Client: An arginine in a surface loop sits at the center of this site on the target, UniProt O27280. My binder is an antibody Fv.

The target sequence is: MDSMNVPEVLEIKRIVEESESVKTFIFSWDFRREVRPGQFVMVWDFRDEKPMSVSLIDPVRSEIGISIRRVGEFTDRVHGLSEGDLLGIRGPYGRGFELMGRDILLVGGGIGMAPLAALADEATARGMRVDALVAARTADELLFLDRLEAAGVNISTCTDDGSCGFKGFAHERLLTLEENHDMAAVCGPEPMMFQVMRILDERDVPAQLSLERYMKCAVGICGQCCLDDTGFRVCAEGPVFWSQELSRVREFGRYRRDPAGRRVPW

The starting design is: VH: QVQLQQSGPGLVKPSQTLSLTCAISGDSVSSDSAAWNWIRQSPSRGLEWLGRTYYTSKWYNEYAVSVKSRITINPDTSKNQFSLQLNSVTPEDTAVYYCAREYKRDYYGMDVWGQGTLVTVSS VL: QSVLTQPPSASGTPGQRVTISCSGSSSNIGSYYVYWYQQLPGTAPKLLIYGNDRRPSGVPDRFSGSKSGTSASLAITGLQAEDEADYYCQSYDNSLSGYVFGGGTKLTVL

Predicted starting complex, target first:
Amino acid sequence: MDSMNVPEVLEIKRIVEESESVKTFIFSWDFRREVRPGQFVMVWDFRDEKPMSVSLIDPVRSEIGISIRRVGEFTDRVHGLSEGDLLGIRGPYGRGFELMGRDILLVGGGIGMAPLAALADEATARGMRVDALVAARTADELLFLDRLEAAGVNISTCTDDGSCGFKGFAHERLLTLEENHDMAAVCGPEPMMFQVMRILDERDVPAQLSLERYMKCAVGICGQCCLDDTGFRVCAEGPVFWSQELSRVREFGRYRRDPAGRRVPW
Amino acid sequence: QVQLQQSGPGLVKPSQTLSLTCAISGDSVSSDSAAWNWIRQSPSRGLEWLGRTYYTSKWYNEYAVSVKSRITINPDTSKNQFSLQLNSVTPEDTAVYYCAREYKRDYYGMDVWGQGTLVTVSS
Amino acid sequence: QSVLTQPPSASGTPGQRVTISCSGSSSNIGSYYVYWYQQLPGTAPKLLIYGNDRRPSGVPDRFSGSKSGTSASLAITGLQAEDEADYYCQSYDNSLSGYVFGGGTKLTVL
């Protein structure tokens, strides 16, 4: 192992309120270390440490952004912070998305749009055509729409309740969209990703999907992030996997494991 | 367009201090988008990074471990230049010395180099 | 002895494609951006490739960079006589806390 990974204590430079439940925390960052869309960092609030995807990669301003949805005690504490407050950051870790071809489809559900927003910025900067399907339960939870529009991304929306765009699930909307993409990138609730992957596989669209698992070490040592059947470690061999890699994993989309190793249905 | 002009003596006796200056035109030594580097090149060791200085909210220095005990890099905002001092030199410090601007935005790298100064360490 | 390993020489004829490799480790190329510099005889190095695979303005598109794992590569297509130079890769090394260079590759155009 070439390095000891310890958190660097960083000042919160800026906070963007993305929705009532989602904030983006922006830090100054030394871009000598490569940061790829789809990689994650471990965020430390001096009590607990949780993995969070990088949602903004801005080398011009020397900034990274990390989008956090308020879902529990750790994220409630982090959402209570202000600009100038401190957080520990270690990473980045994991395999990011790979870009190919000229036309990319992004399919994001909820907070899963965070790493896809970073990917959209990179794809547009490389001159690719970017289509995004942005999904949420309701219109107020659709993330990054203004940012994606400003980047020149072609946006389709869907909401479970029909308050914005297509009424229904992401995979249902996907069936009504054009089939002419060179690749796709998918991130969101695992049941959504499973359904989207099946459609993309039938269309012969190469797809990369970003998974979430429980993490402790983030460098592949403890085994807490392992997938059944293959032994892939989400923190080391993922979090981004090709659909072909996931097709061999029976657990994907069907169940998950808690920190004690017990199967838990989605 | 940014240009770097080096100056300083080309001959230094062993145990003395090597001292070089790099004058900057077309940019500011205190630019928050840049870091100011010294690199040397010899036939036996090739290109070797020595250190850099840069300003954000204050001045920072980073030095290569191999020379950290002997090196100082100083900015001079009034003259818009930065200097290298390498103490206690030996013949192994004989090299062509370069200054270089590192443009930090978009991880652009060392995009402007000085002309180089051959420094010989000899009795 | 360079932290980054390059072949000491490469050669090609005008119009051909040549590649120059740069091998490192997880403490440098595996985690940090790769840069390439061209050095013509008697001159300072010139930035050729930054950020693994991007070209500065003014660098011809026949120069390209790539990175896979802990290795990087510089490719030159449509080789020209003026491409005869020394080529250096560069990265940051976390274990050394500093920038590191390859040993250089002397490209000869035959």
């Amino acid at each position: 192992m070439d390095s000891m990974n310890v958190p660097e204590v960083l000042e919160i430079k800026r906070i963007v309120e993305e929705s009532e439940s989602v904030k983006t925390f922006i830090f100054s960052w030394d871009f000598r270390r490569e940061v790829r869309p789809g990689q994650f960092v471990m965020v430390w609030d001096f009590r607990d440490e949780k993995p969070m995807s990088v949602s903004l990669i801005d080398p011009v301003r020397s900034e990274i952004g990390i989008s956090i949805r308020r879902v529990g005690e750790f994220t409630d504490r982090v959402h209570g912070l202000s600009e100038g407050d401190l957080l520990g950051i270690r990473g980045p870790y994991g395999r990011g998305f790979e870009l190919m071809g000229r036309d990319i489809l992004l399919v994001g559900g909820g907070i899963g749009m965070a790493p896809l927003a970073a990917l959209a910025d990179e794809a547009t900067a490389r001159g690719m055509r970017v289509d995004a399907l942005v999904a949420a339960r309701t219109a107020d939870e659709l993330l990054f729409l203004d940012r994606l529009e400003a980047a020149g991304v072609n946006i389709s929306t869907c909401t479970d309740d029909g308050s914005c765009g297509f009424k229904g699930f992401a995979h249902e909307r996907l069936l009504t969209l054009e089939e002419n993409h060179d690749m796709a990138a998918v991130c969101g609730p695992e049941p959504m990703m499973f359904q989207v992957m099946r459609i993309l596989d039938e269309r012969d669209v190469p797809a990369q999907l970003s998974l979430e698992r429980y993490m402790k070490c983030a460098v592949g040592i403890c085994g807490q992030c392992c997938l059944d059947d293959t032994g892939f470690r989400v923190c080391a061999e993922g979090p981004v996997f090709w659909s072909q890699e996931l097709s061999r994993v029976r657990e994907f989309g069907r169940y998950r494991r808690d920190p004690a190793g017990r199967r838990v249905p989605w | 367009q940014v240009q770097l002009q080096q100056s300083g003596p080309g001959l230094v006796k062993p145990s003395q201090t090597l001292s070089l200056t790099c004058a900057i035109s077309g940019d500011s030594v205190s630019s928050d988008s840049a870091a100011w580097n010294w690199i040397r090149q010899s036939p036996s060791r090739g290109l070797e990074w020595l250190g850099r200085t840069y300003y954000t909210s204050k001045w920072y220095n980073e030095y290569a471990v191999s020379v950290k005990s002997r090196i100082t890099i100083n900015p001079d905002t009034s003259k818009n230049q930065f200097s290298l001092q390498l103490n206690s030199v030996t013949p192994e410090d004989t090299a062509v010395y370069y200054c270089a601007r590192e443009y930090k935005r978009d991880y652009y790298g060392m995009d402007v180099w000085g002309q180089g100064t051959l420094v010989t360490v000899s009795s | 002895q360079s932290v980054l390993t390059q072949p000491p020489s490469a050669s090609g004829t005008p119009g051909q494609r040549v590649t120059i490799s740069c091998s490192g480790s997880s403490s440098n190329i595996g985690s940090y951006y790769v840069y390439w510099y061209q050095q013509l005889p008697g001159t300072a190095p010139k930035l050729l490739i930054y950020g693994n695979d991007r070209r500065p303005s003014g660098v011809p598109d026949r120069f390209s960079g790539s990175k896979s794992g802990t290795s990087a590569s510089l490719a030159i297509t449509g080789l020209q006589a003026e491409d005869e130079a020394d080529y250096y890769c560069q990265s940051y090394d976390n274990s050394l806390s500093g920038y590191v260079f390859g040993g250089g590759t002397k490209l000869t155009v035959l």

How does the antibody meet that arginine?

Consultant: Every structure and outcome here is a model's prediction, untested by experiment. HC and LC mark the antibody's heavy and light chains, each numbered sequentially.

Target Arg32 lies against LC Tyr32, Tyr92 and Tyr99 and forms a salt bridge with HC Glu62, with the positive HC Arg52 nearby. Its backbone hydrogen-bonds to that of LC Tyr33. Target Glu34 pairs with LC Lys67, and target Arg126 with LC Asp53. In CDR-H3, HC Tyr107 rests on target Pro59, and HC Arg105 on target Val60.

Client: Call the best design so far the template. What happens with HC N61Y, HC K104T and LC Y35W?

Consultant: Predicted affinity is lower, so the starting design remains the template. HC position 61, in CDR-H2, has no stable target contact as either residue. HC Thr104, in CDR-H3, only grazes target Pro59, as the lysine does. In CDR-L1, LC Trp35 reaches target Arg32, which the tyrosine does not. These contacts do not explain the loss, and no single mutation can be blamed.

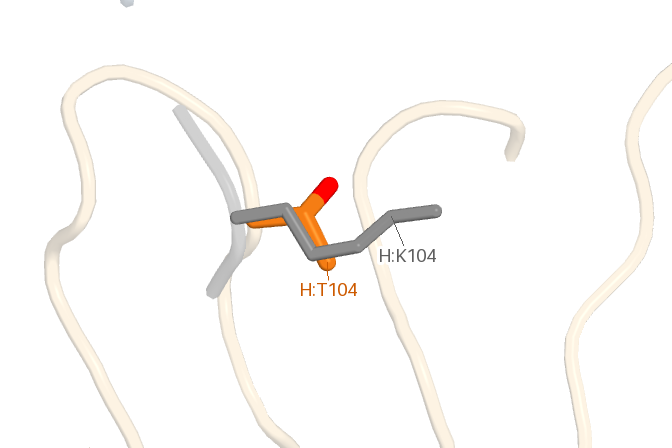
HC K104T is shown with the old side chain gray and the new one orange; target residues, blue in close-ups, are too distant to appear here. Throughout, dashed lines are the polar contacts of just the one model drawn; some don't hold up in repeat predictions, and the text doesn't count them.

Client: What about HC K104P with HC Y108L, both in CDR-H3?

Consultant: This pair is predicted to bind more tightly and becomes the template. HC Pro104 packs against target Val60, whereas the lysine only brushes target Pro59. HC position 108 makes no lasting contact before or after. HC Arg105 loses target Val60, but HC Asp106 gains packing and a backbone hydrogen bond with target Arg32, while approaching the negative target Asp30. Proline restricts the backbone and may settle the loop in a useful shape, though this step does not separate the two mutations.

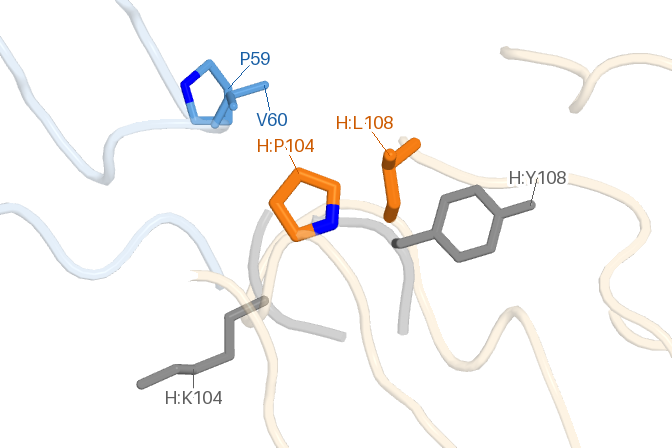
HC K104P and Y108L are shown with target Pro59 and Val60.

Client: And HC P104I alone?

Consultant: Predicted binding is reduced, so the proline stays. Isoleucine gives up target Val60 and only skims target Pro59. HC Arg105 returns to target Val60 and LC Ser26 gains a hydrogen bond to target Asp2, but HC Asp106 loses its packing and backbone bond with target Arg32. The loop thus behaves much as it does with lysine, suggesting that proline's geometry matters more than hydrophobicity alone.

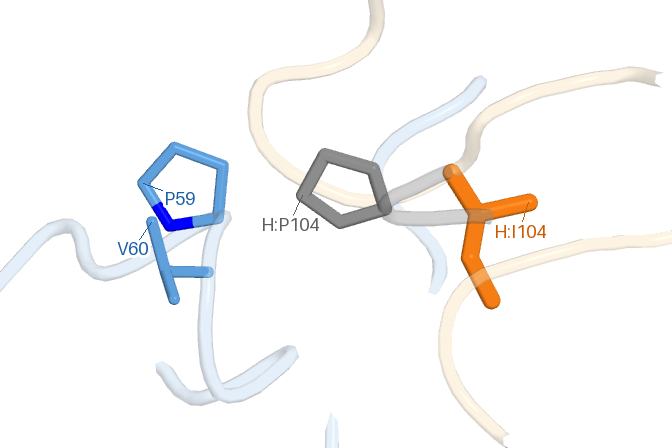
HC P104I appears beside target Pro59 and Val60.

Client: How do HC D106T and HC L108Y fare?

Consultant: Predicted binding is essentially unchanged, and the template stands. HC Asp106 holds target Arg32 through a salt bridge, packing and a backbone bond. Threonine loses these, but avoids the like charge of target Asp30, keeps the contact with target Phe31 and hydrogen-bonds to its backbone. The restored HC Tyr108 lies on target Pro59, while HC Pro104 leaves target Val60. Gains and losses plausibly cancel.

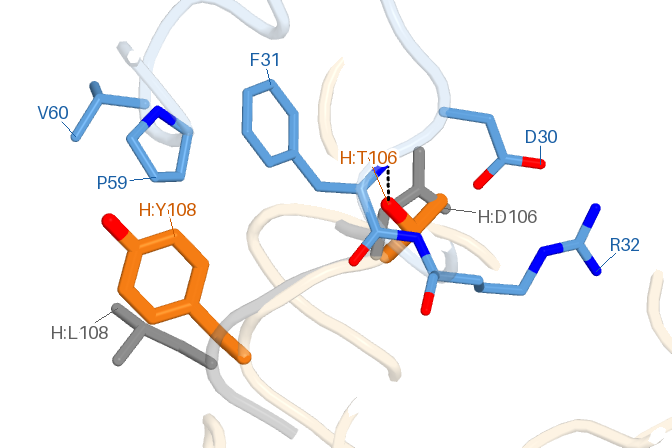
HC D106T and L108Y are drawn with target Asp30, Phe31, Arg32, Pro59 and Val60.

Client: Suppose HC D106H accompanies HC L108Y instead.

Consultant: The calculation slightly favors this pair, and both mutations enter the template. HC His106 keeps only the packing on target Phe31, giving up both the bonds to target Arg32 and the repulsion from target Asp30. HC Pro104 again leaves target Val60, but HC Tyr108 covers both that valine and target Pro59, where leucine has no steady contact. A broad ring suits this nonpolar patch, which may explain the small gain.

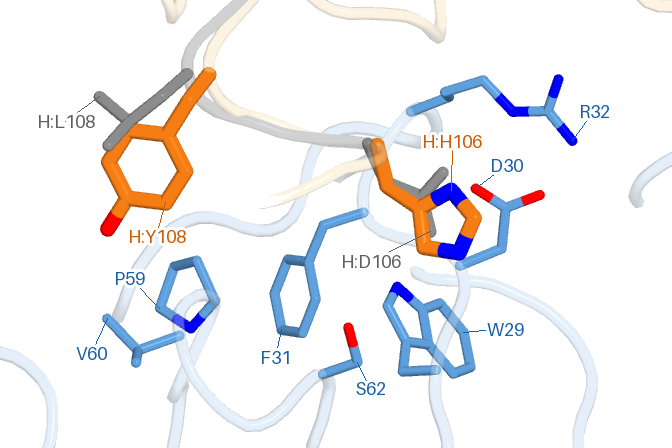
HC D106H and L108Y are shown near target Asp30, Phe31, Arg32, Pro59 and Val60.

Client: What does HC H106D do together with LC G30K?

Consultant: Predicted affinity stays about level, so neither is kept. The aspartate regains its salt bridge and packing with target Arg32, at the price of sitting near target Asp30. LC Lys30, in CDR-L1, makes only glancing contact with target Glu34, where glycine has no stable contact. The charges are complementary, but no salt bridge appears.

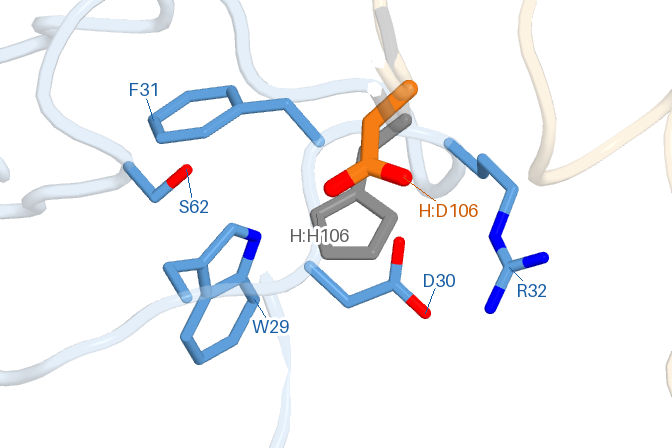
HC H106D is shown among target Trp29, Asp30, Phe31, Arg32 and Ser62.

Client: And HC H106D with LC Y99E?

Consultant: That design is predicted to bind far more weakly, and the template is retained. The antibody can no longer be placed reliably, so its new contacts cannot be interpreted. In the template, HC His106 touches target Phe31, and LC Tyr99, in CDR-L3, lies against target Arg32. Since HC H106D is tolerated in the previous step, LC Y99E is the likelier cause. An aromatic ring offers arginine a flat surface that glutamate cannot supply, despite its attractive charge.

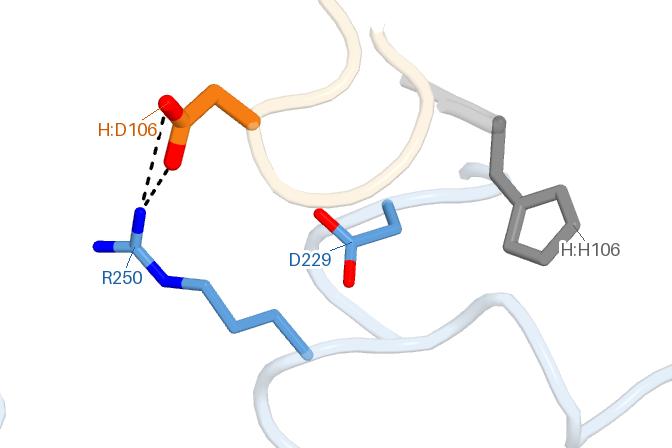
HC H106D is shown with target Asp229 and Arg250, with the old binder overlaid on the new pose.

Client: How about HC R105S with HC H106D?

Consultant: There is no clear change in predicted binding, and the template stays. HC Arg105 has no persistent contact in this template, while the small serine hydrogen-bonds to the backbone of target Pro59. Aspartate trades histidine's contact with target Phe31 for packing and a salt bridge with target Arg32, again near target Asp30. Added polar bonds may do little more than repay the cost of displacing water.

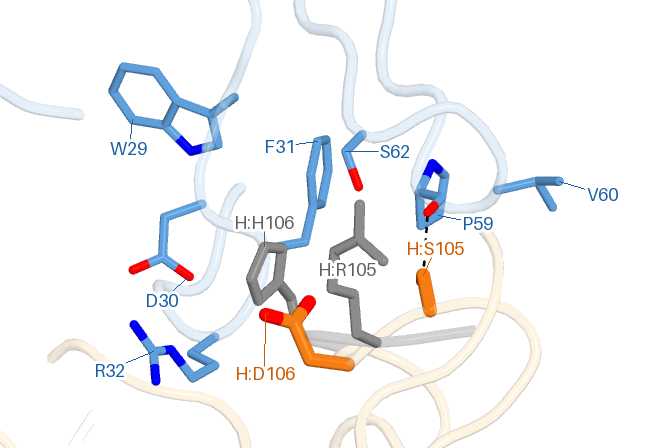
HC R105S and H106D appear with target Asp30, Phe31, Arg32, Pro59 and Val60.

Client: What comes of HC H106D with LC Q90L?

Consultant: Predicted affinity is slightly lower, so the pair is dropped. HC Asp106 keeps target Phe31 and recovers its packing, salt bridge and backbone bond with target Arg32, still close to target Asp30. LC position 90, in CDR-L3, has no stable target contact either way, yet HC Tyr108 loses target Pro59. The leucine might disturb how the loops support each other, although this step does not isolate it.

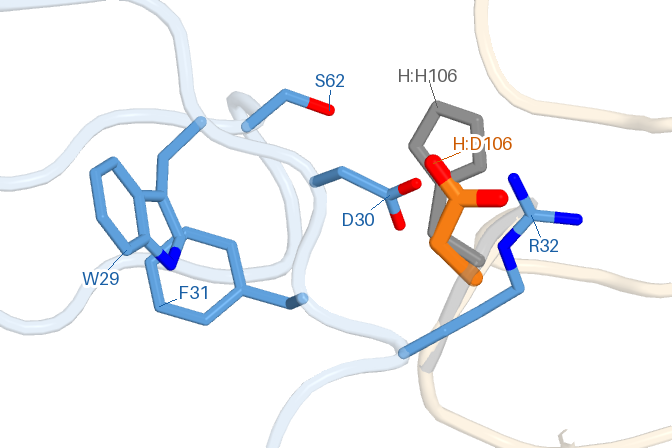
HC H106D is drawn beside target Trp29, Asp30, Phe31 and Arg32.

Client: And HC Y54F, HC N61Y and HC H106D together?

Consultant: They are predicted to strengthen binding slightly, and all three join the template. HC positions 54 and 61, in CDR-H2, form no lasting target contact before or after. Aspartate retains histidine's packing on target Phe31 and adds packing and a salt bridge with target Arg32, with target Asp30 nearby. Similar contacts bring no gain in earlier steps, so they do not readily explain this one. An indirect effect of CDR-H2 is possible.

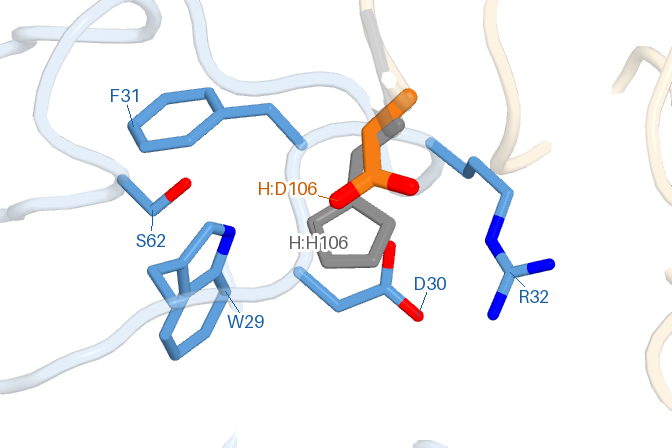
HC H106D is seen with target Asp30, Phe31, Arg32 and Ser62.

Client: What about HC S33T, LC S31D and LC Y35W?

Consultant: Predicted binding is slightly improved, making this the template. HC Thr33, in CDR-H1, just reaches target Val60, unlike the serine. LC Asp31, in CDR-L1, keeps the backbone bond to target Glu34 but loses serine's contact with target Met4. LC Trp35 adds a large ring against target Arg32, where the tyrosine has no steady contact. That could help, but the same contact appears in the disfavored first step, so the accompanying mutations or the template probably matter.

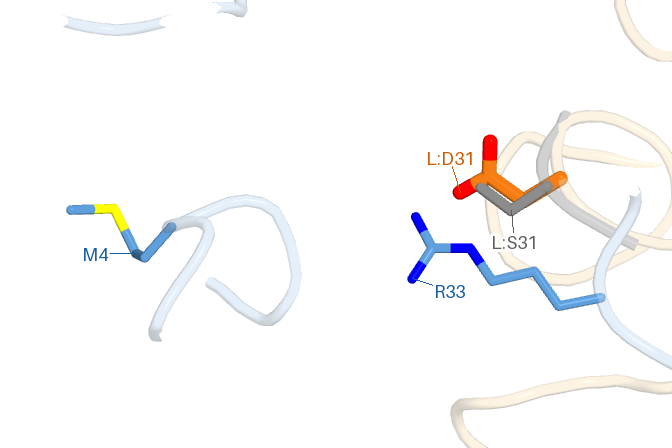
LC S31D is shown with target Met4 and Arg33.

Client: What does LC Y32K do alone?

Consultant: It is strongly disfavored by the calculation, so the tyrosine stays. That CDR-L1 ring packs against target Arg32 and Arg33, and with lysine no trustworthy binding arrangement emerges. The mutation probably both removes a packing surface and brings a positive charge toward two arginines.

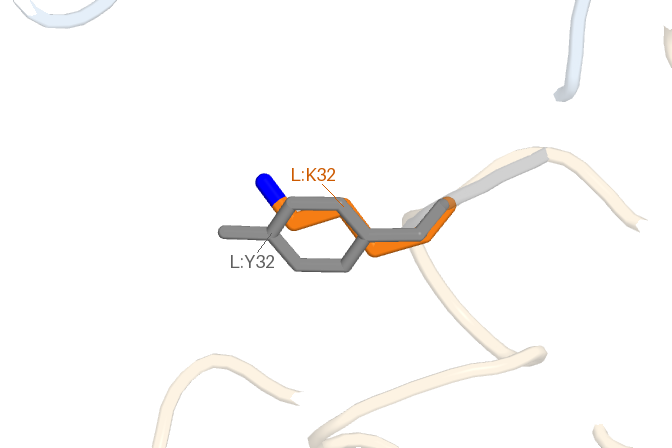
LC Y32K is shown with the old binder overlaid on the new pose and no target residue near enough to draw.

Client: And the reversal HC F54Y?

Consultant: Predicted affinity is about the same, and the template keeps phenylalanine. Neither residue steadily engages the target. The hydroxyl seems unimportant, which suggests HC Y54F contributes little to the earlier gain.

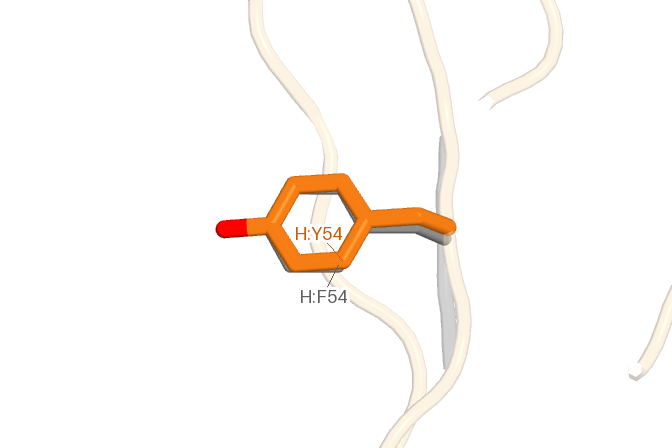
HC F54Y is shown with no target residue within drawing distance.

Client: How do HC R52Y, HC R105E and HC D106Q fare?

Consultant: They are predicted to weaken binding greatly, and none is kept. In the template, HC Arg52 in CDR-H2 sits near the like-charged target Arg32, HC Arg105 brushes target Ser62, and HC Asp106 contacts target Phe31 and bridges to target Arg32. The mutant's placement is too uncertain to read. Losing the salt bridge seems an insufficient explanation, since threonine and histidine are tolerated at HC position 106. The other mutations, or the combination, may disrupt the loops.

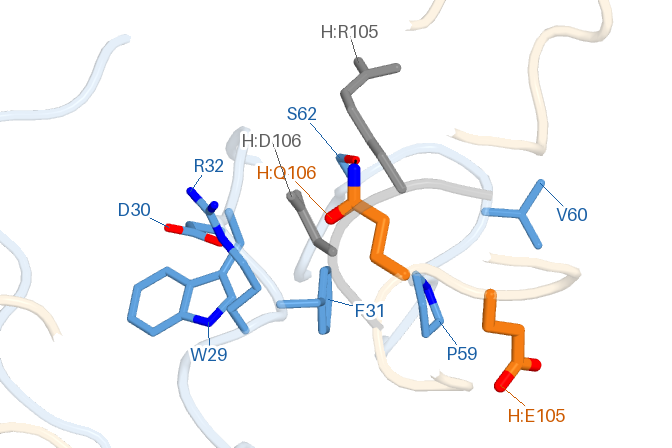
HC D106Q and R105E are drawn with target Asp30, Phe31, Arg32, Pro59, Val60 and Ser62.

Client: Which design is best overall?

Consultant: It is the template carrying HC S33T, Y54F, N61Y and K104P, with LC S31D and Y35W. HC Asp106 and Tyr108 are back to their starting identities. Its predicted affinity is far higher than the starting design's, and its interface is modelled with confidence.

Its sequence is: VH: QVQLQQSGPGLVKPSQTLSLTCAISGDSVSSDTAAWNWIRQSPSRGLEWLGRTFYTSKWYYEYAVSVKSRITINPDTSKNQFSLQLNSVTPEDTAVYYCAREYPRDYYGMDVWGQGTLVTVSS VL: QSVLTQPPSASGTPGQRVTISCSGSSSNIGDYYVWWYQQLPGTAPKLLIYGNDRRPSGVPDRFSGSKSGTSASLAITGLQAEDEADYYCQSYDNSLSGYVFGGGTKLTVL

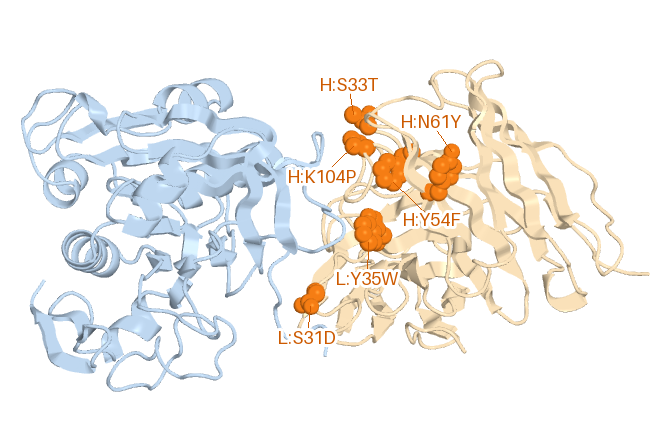
The final complex shows the target in pale blue and the binder in pale orange, with side chains that differ from the start as orange spheres.

Client: So what does this target want from a binder?

Consultant: The predictions favor aromatic rings around target Arg32, from LC Tyr32, Tyr33, Trp35, Tyr92 and Tyr99, with HC Glu62 as an acidic partner. HC Asp106 adds another, though histidine and threonine are tolerated there. At target Pro59 and Val60, they favor HC Pro104 with the rings of HC Tyr107 and Tyr108. The best design also keeps polar partners that no step varies: LC Asn52 and Lys67 for target Glu34, and LC Asp53 for target Arg126.

The predictions argue against exchanging HC Pro104 for isoleucine, against combining HC R52Y, R105E and D106Q, and against replacing the ring of LC Tyr32, or probably LC Tyr99, with a charged side chain.